# Tuning a minibinder against a 2'-5' RNA ligase family protein

Our starting design was a 68-residue minibinder, laid along a 2'-5' RNA ligase family protein from Parvibaculum sp.

The starting binder: MRPKDMTIEQLEEAIAETEQRLEEIANGGDPFVYEGLQMKLYVLQTLRDEKQLKAETGIVLGTFSYLN

The target: METALVLCIPEAEELVSSWRLRHDPSALAGMPAHITLVYPFKPYEEIDAAVEADLARLFAQGHALDITFHHTRRFPRVLWLAPERPEPIAAIVRALGLVFPGHLPYGGAFPDTVPHLTVADLSRGQASDLDAIEREFLAEARRRLPLAARVETATLMYKSDGGGWHEAKRFTLGGQTAAA

The two are predicted to dock like this:
Amino acid sequence: METALVLCIPEAEELVSSWRLRHDPSALAGMPAHITLVYPFKPYEEIDAAVEADLARLFAQGHALDITFHHTRRFPRVLWLAPERPEPIAAIVRALGLVFPGHLPYGGAFPDTVPHLTVADLSRGQASDLDAIEREFLAEARRRLPLAARVETATLMYKSDGGGWHEAKRFTLGGQTAAA
Amino acid sequence: MRPKDMTIEQLEEAIAETEQRLEEIANGGDPFVYEGLQMKLYVLQTLRDEKQLKAETGIVLGTFSYLN
């Protein structure tokens, strides 16, 4: 079973959920609003107590995150919300790559990360007008941005044989905010 | 070579290579590789544009200063 390590962003759901359900196949599969840390990670069947302990130790050395989203950004076929300060999230991704070098982000297609919360992903879809989607999203979002989120856990997700994403385990991010 | 250390010419070559890889896998490639290549393209294009801006105006934006 496929797995992913993510930061779940429940504060974003009211803004992005309907958009993601229409324009993000992962939402139809049950993935909540999130920032990806590692995908794919290890097969779920290979995640034993030792792997969980390594994850817990890694995340405990970090910090809880106060994330603010001000603006949308785009990859060629993806509309996403940009964290104002990507550096602490990118640091977590790099730390995961050091502990698990066989599981680089995106199968190694890019050896680093641009942290992002997807609003619409047209990578595998029909030709659609991402400009129109962005205009419509921003017309709704202007009253809700900037969006603030407090993230205290990293989440291991797995995709069942039925094709749905489920939460396997949450890992505490340190015990203090970076500013605390 | 890190993208941050590339010349404008090297960035343009990497952009074209990445665009070709995206085209080759658009209809049957691994979705995770496709997403990673889109991110790579975004970074390469931004770095190329910022180097051009610096060369033309002296302005430095540093969007990806946090990358290794």
């Amino acid at each position: 079973m496929e797995t992913a390590l993510v930061l779940c962003i429940p504060e974003a759901e009211e803004l992005v959920s309907s958009w993601r359900l229409r324009h993000d196949p992962s939402a139809l599969a049950g993935m909540p609003a999130h920032i990806t840390l590692v995908y794919p990670f290890k097969p779920y069947e290979e995640i034993d107590a030792a792997v969980e302990a390594d994850l817990a130790r890694l995340f405990a050395q970090g910090h809880a995150l106060d994330i603010t989203f001000h603006h949308t950004r785009r990859f060629p076929r993806v509309l996403w919300l940009a964290p104002e300060r990507p550096e602490p999230i990118a640091a977590i991704v790099r730390a995961l790559g050091l502990v698990f070098p066989g599981h680089l982000p995106y199968g190694g297609a890019f050896p680093d990360t641009v942290p992002h919360l997807t609003v619409a992903d047209l990578s595998r879809g029909q030709a659609s007008d991402l400009d129109a989607i962005e205009r419509e999203f921003l017309a709704e979002a202007r009253r809700r941005l900037p969006l603030a989120a407090r993230v205290e856990t990293a989440t291991l997700m797995y995709k069942s044989d039925g094709g749905g994403w489920h939460e396997a385990k949450r890992f505490t991010l340190g015990g203090q905010t970076a500013a605390a | 070579m890190r993208p941050k250390d590339m010349t404008i010419e090297q960035l343009e070559e990497a952009i074209a290579e990445t665009e070709q890889r995206l085209e080759e896998i658009a209809n049957g490639g691994d979705p995770f590789v496709y997403e990673g290549l889109q991110m790579k393209l975004y970074v390469l294009q931004t770095l190329r544009d910022e180097k051009q801006l610096k060369a033309e105006t002296g302005i430095v934006l540093g969007t990806f200063s946090y990358l290794n």

The binder's second helix made most of the contact. Its M39 nestled among the target's F75, Y106, F110, T113 and V114, while Y42 leaned on target F75, W80 and V114. Binder Q38 hydrogen-bonded to target S123 and the backbone of R77. Farther along, the binder's tail set Y66 against target P86, E87, A90 and P115.

Every structure and binding change here came from a computational model, and none was measured.

## 1. P31K+Q38T

I'd call P31K+Q38T a loser for predicted binding. Binder P31 had only grazed target R124, and lysine merely grazed target Y39. Threonine at 38 touched target F75 but gave up glutamine's hydrogen bonds and its contact with P76. The shorter reach probably hurt, though the paired substitutions could not be judged separately.

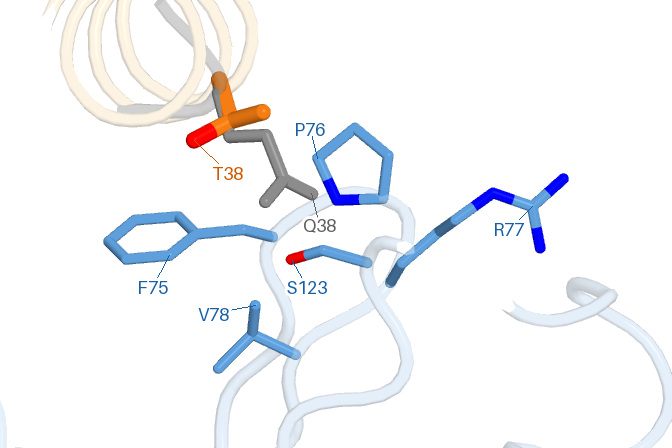
Q38T near target F75, P76, R77 and S123, with the old side chain gray, the new one orange and the target's residues blue. Dashes in these pictures mark polar contacts in a single prediction; the description keeps to bonds found in a majority of the models.

## 2. Y42D

Swapped into the running best, Y42D severely impaired predicted binding. Tyrosine had covered the target's F75, W80 and V114; with aspartate, the model could not place the binder reliably. A small, charged group was presumably a poor replacement for a ring on so greasy a patch.

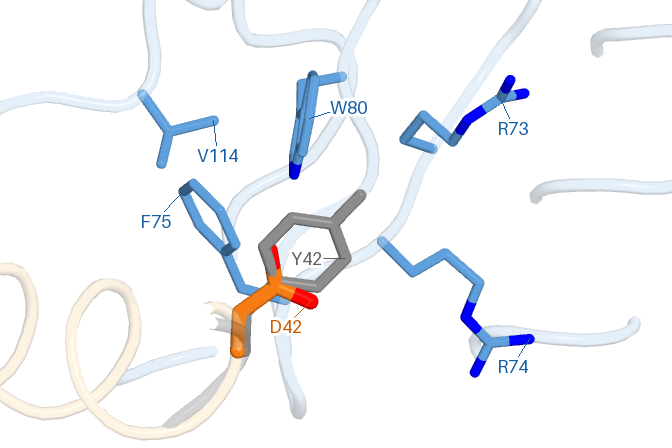
Y42D laid onto the earlier design's pose, beside target F75, W80 and V114.

## 3. L41I

Next came L41I, predicted to bind about as tightly as the running best. Both side chains rested against target P76, so either branched hydrocarbon apparently served. Binder E35 no longer sat close to the like-charged target D121, without evident benefit. We kept leucine.

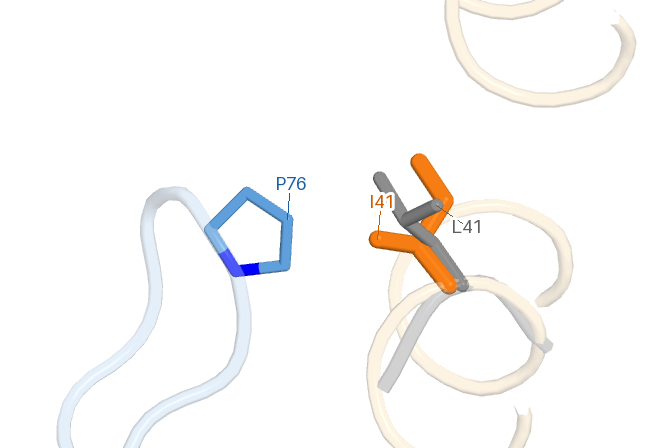
L41I beside target P76.

## 4. Q38W

The Q38W mutant was expected to associate less readily than the running best. Tryptophan lay against target P76 and R77 but lost the hydrogen bonds to R77 and S123, and binder Y42 shifted from target V114 toward R74. Added bulk seemingly could not repay the lost polar bonds.

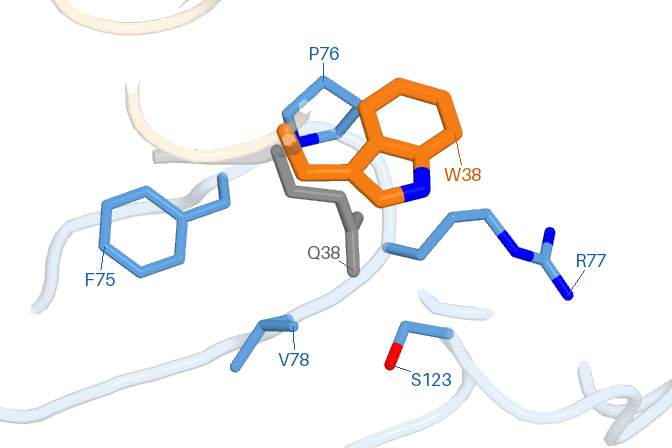
Q38W among target P76, R77 and S123.

## 5. F32N

With F32N on the binder, predicted affinity increased. Phenylalanine had touched target Y39, P40 and Y106, whereas asparagine kept only Y106. Elsewhere, binder V33 reached target G107 and binder Q38 reached F75, while E35 moved away from target D121; binder L41 and Y66 lost target P76 and P115, respectively. Perhaps the smaller residue let the helix settle better. F32N was carried forward.

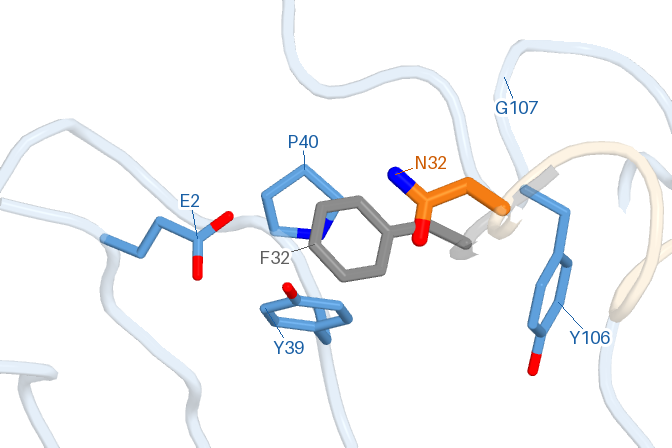
F32N near target Y39, P40, Y106 and G107.

## 6. D30L+M39F

I'd call D30L+M39F a heavy loser for modelled binding. Binder D30 had only brushed target R124, whereas M39 had filled the pocket between target F75 and F110. The mutant had no trustworthy placement. I suspect the rigid ring fitted poorly where flexible methionine had lain, but D30L may have contributed.

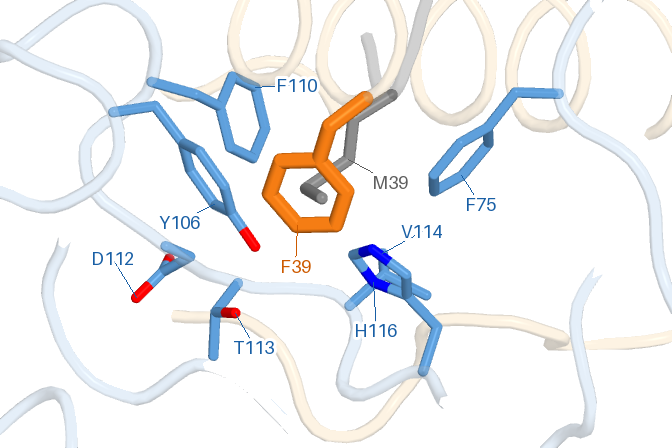
M39F with target F75, Y106, F110, T113 and V114.

## 7. G36I

Introducing G36I sharply weakened predicted binding. Glycine had skimmed target Y106, A109 and F110. Isoleucine pressed against Y106 and A109, but binder N32 and V33 lost their target contacts, and binder A26 lost its backbone hydrogen bond to target R124. The new side chain probably wedged the helix away from the surface.

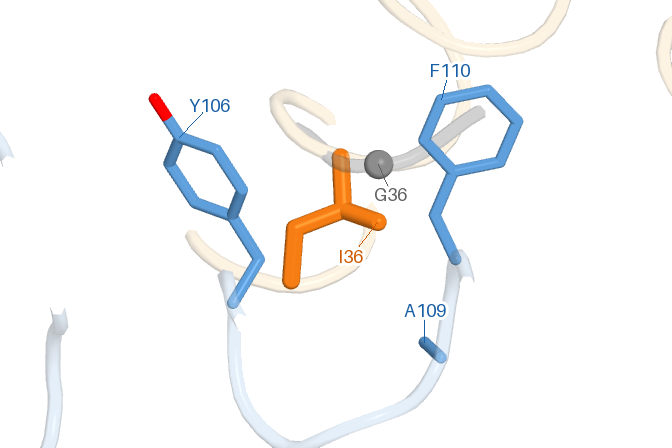
G36I facing target Y106, A109 and F110.

## 8. P3F+I25M

We then evaluated P3F+I25M, and the model favored it as a tighter binder than the running best. Binder P3 had made no lasting contact, but phenylalanine reached target F110. Binder I25 had grazed target R124, while methionine made no stable contact. Binder Y66 gained a hydrogen bond to the target's T113 backbone, and A26 lost its bond to target R124. The new aromatic contact was a plausible cause, though neither substitution was tested alone. Both were carried forward.

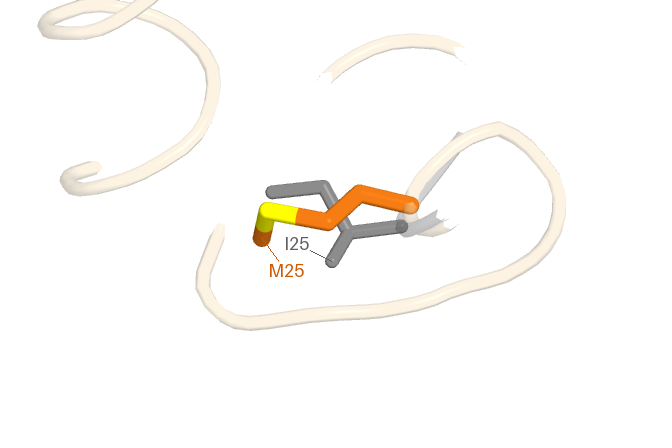
I25M, with no target residue close enough to be drawn.

## 9. F64L

The F64L mutant was predicted to associate more readily than the running best. Leucine gave up phenylalanine's contact with target V114, yet binder F3 reached target P111, L41 regained target P76, and Y66 regained target P115. Trimming this tail residue may have let other parts sit closer. This became the running best.

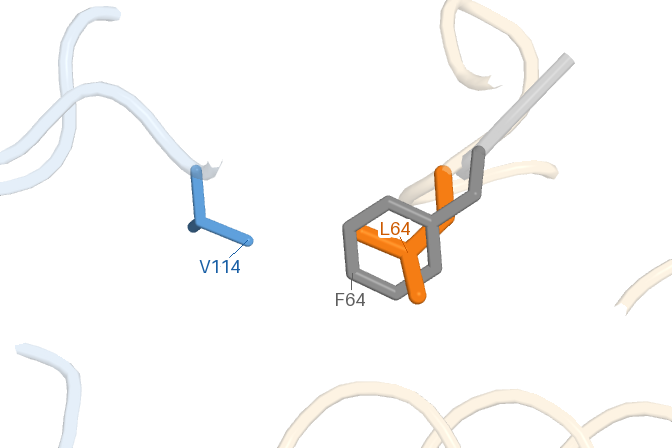
F64L near target V114.

## 10. Q38R

With Q38R on the binder, computed affinity fell steeply. Glutamine had touched target P76 and bonded to R77 and S123; arginine left the binder without a dependable pose. Its greater length, and its positive charge near target R77, may both have been unwelcome.

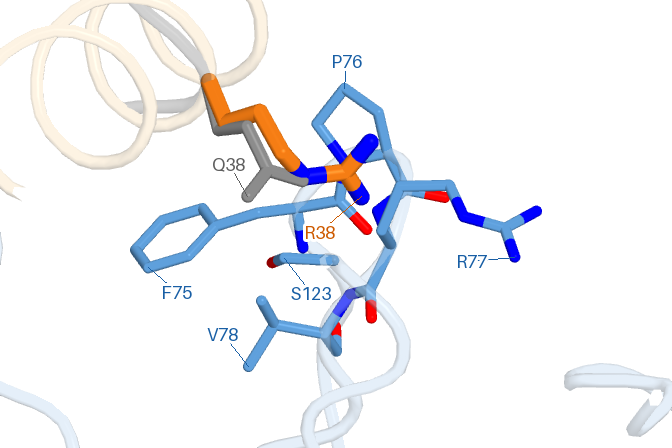
Q38R laid onto the earlier design's pose, near target P76, R77 and S123.

## 11. M39Q

I'd count M39Q as a loss for predicted binding. Glutamine stayed against target F75 and Y106 and hydrogen-bonded to Y106 and the V114 backbone. However, it lost methionine's nonpolar contact with target F110, T113 and V114, and binder F3, V33 and L37 each shed contact too. The pocket apparently valued hydrophobic filling above new hydrogen bonds.

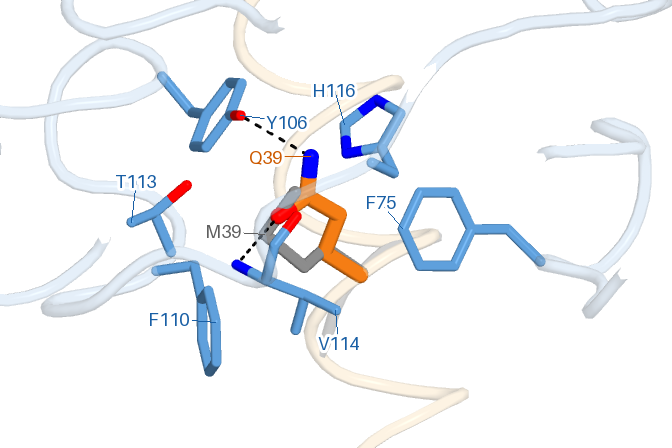
M39Q among target F75, Y106, F110 and V114.

## 12. M39E

Placed in the running best, M39E greatly reduced modelled binding. Glutamate made the same hydrogen bonds as glutamine and even retained target F110, but binder F3, V33 and L37 suffered the same losses. The contacts alone did not explain the larger drop; the cost of burying a charge probably did.

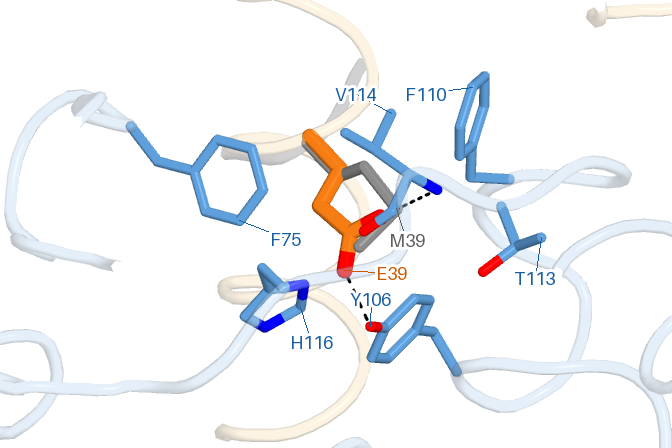
M39E among target F75, Y106, F110 and V114.

## 13. Y42L

Here we evaluated Y42L, which was predicted to bind far more loosely than the running best. Leucine kept the contacts tyrosine now had with target R73, F75 and W80, but missed V114. Binder Q38 also lost its bond to target S123, and L41 slipped off target P76. Hydrophobicity alone seemed insufficient without tyrosine's broad ring.

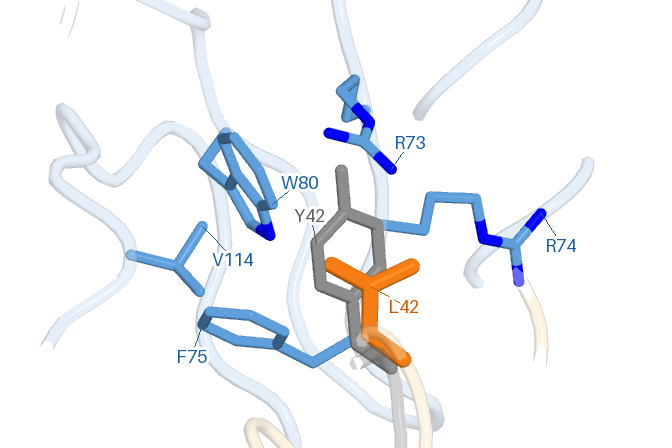
Y42L beside target R73, F75, W80 and V114.

## 14. G36S+M39N

The G36S+M39N mutant was expected to associate far less readily, and no credible pose emerged. Serine added bulk where glycine had skirted target Y106, A109 and F110, and asparagine put a short polar group in methionine's pocket. Either could have been responsible.

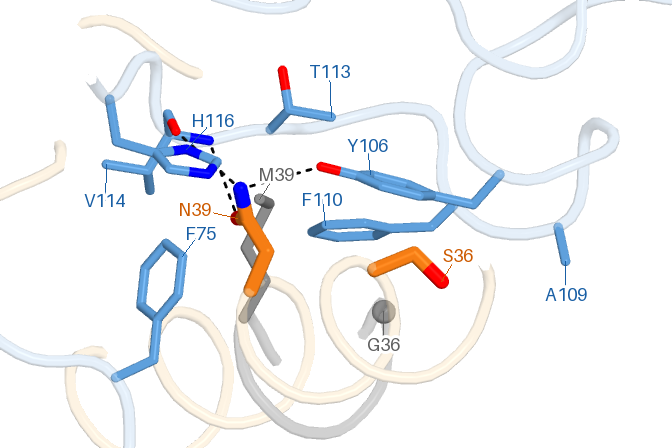
G36S+M39N near target F75, Y106, A109, F110 and V114.

## 15. E35F

With E35F on the binder, predicted affinity roughly matched the running best. Glutamate had touched target Y106, and phenylalanine added F75, V78 and H116. Binder M25 gained a backbone hydrogen bond to target R124, while Y66 lost its bond to target T113. Gains and losses may have cancelled, and glutamate stayed.

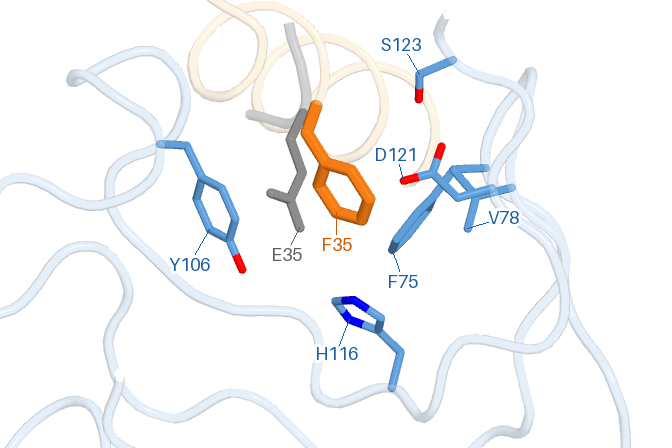
E35F among target F75, V78, Y106 and H116.

## What this target wants

The best design was mutant 9, carrying P3F+I25M+F32N+F64L. It had a confidently modelled interface and far better predicted binding than the start.

Its sequence: MRFKDMTIEQLEEAIAETEQRLEEMANGGDPNVYEGLQMKLYVLQTLRDEKQLKAETGIVLGTLSYLN

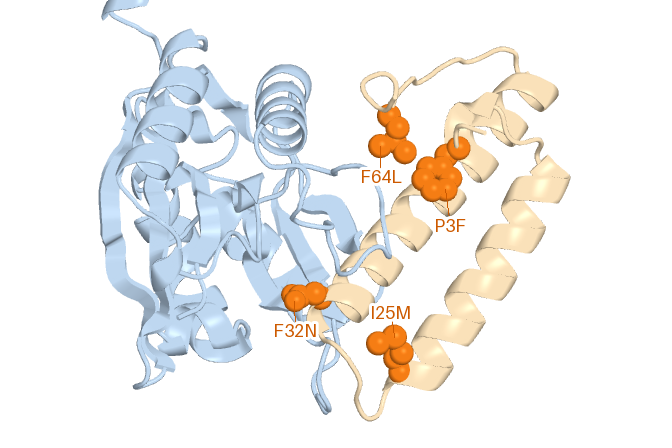
The final complex, with the target pale blue, the binder pale orange and the side chains that differ from the start as orange spheres.

The predictions favored preserving the core of the binder's second helix: flexible, nonpolar M39 in the pocket between target F75 and F110, aromatic Y42 against target W80 and V114, and neutral Q38 bonding to target R77 and S123. They also favored glycine at binder position 36, where room appeared scarce. Tail residue Y66 stayed engaged with the target, although it was never varied.

The predicted gains lay around that core: smaller side chains at binder positions 32 and 64, and phenylalanine at 3 together with methionine at 25. Binder position 35 tolerated phenylalanine, and 41 tolerated isoleucine. The model argued against charge at binder positions 38, 39 or 42, polar groups at 39, bulk at 36 or 38, and giving up the ring at 42. More contacts at one position did not guarantee better predicted binding.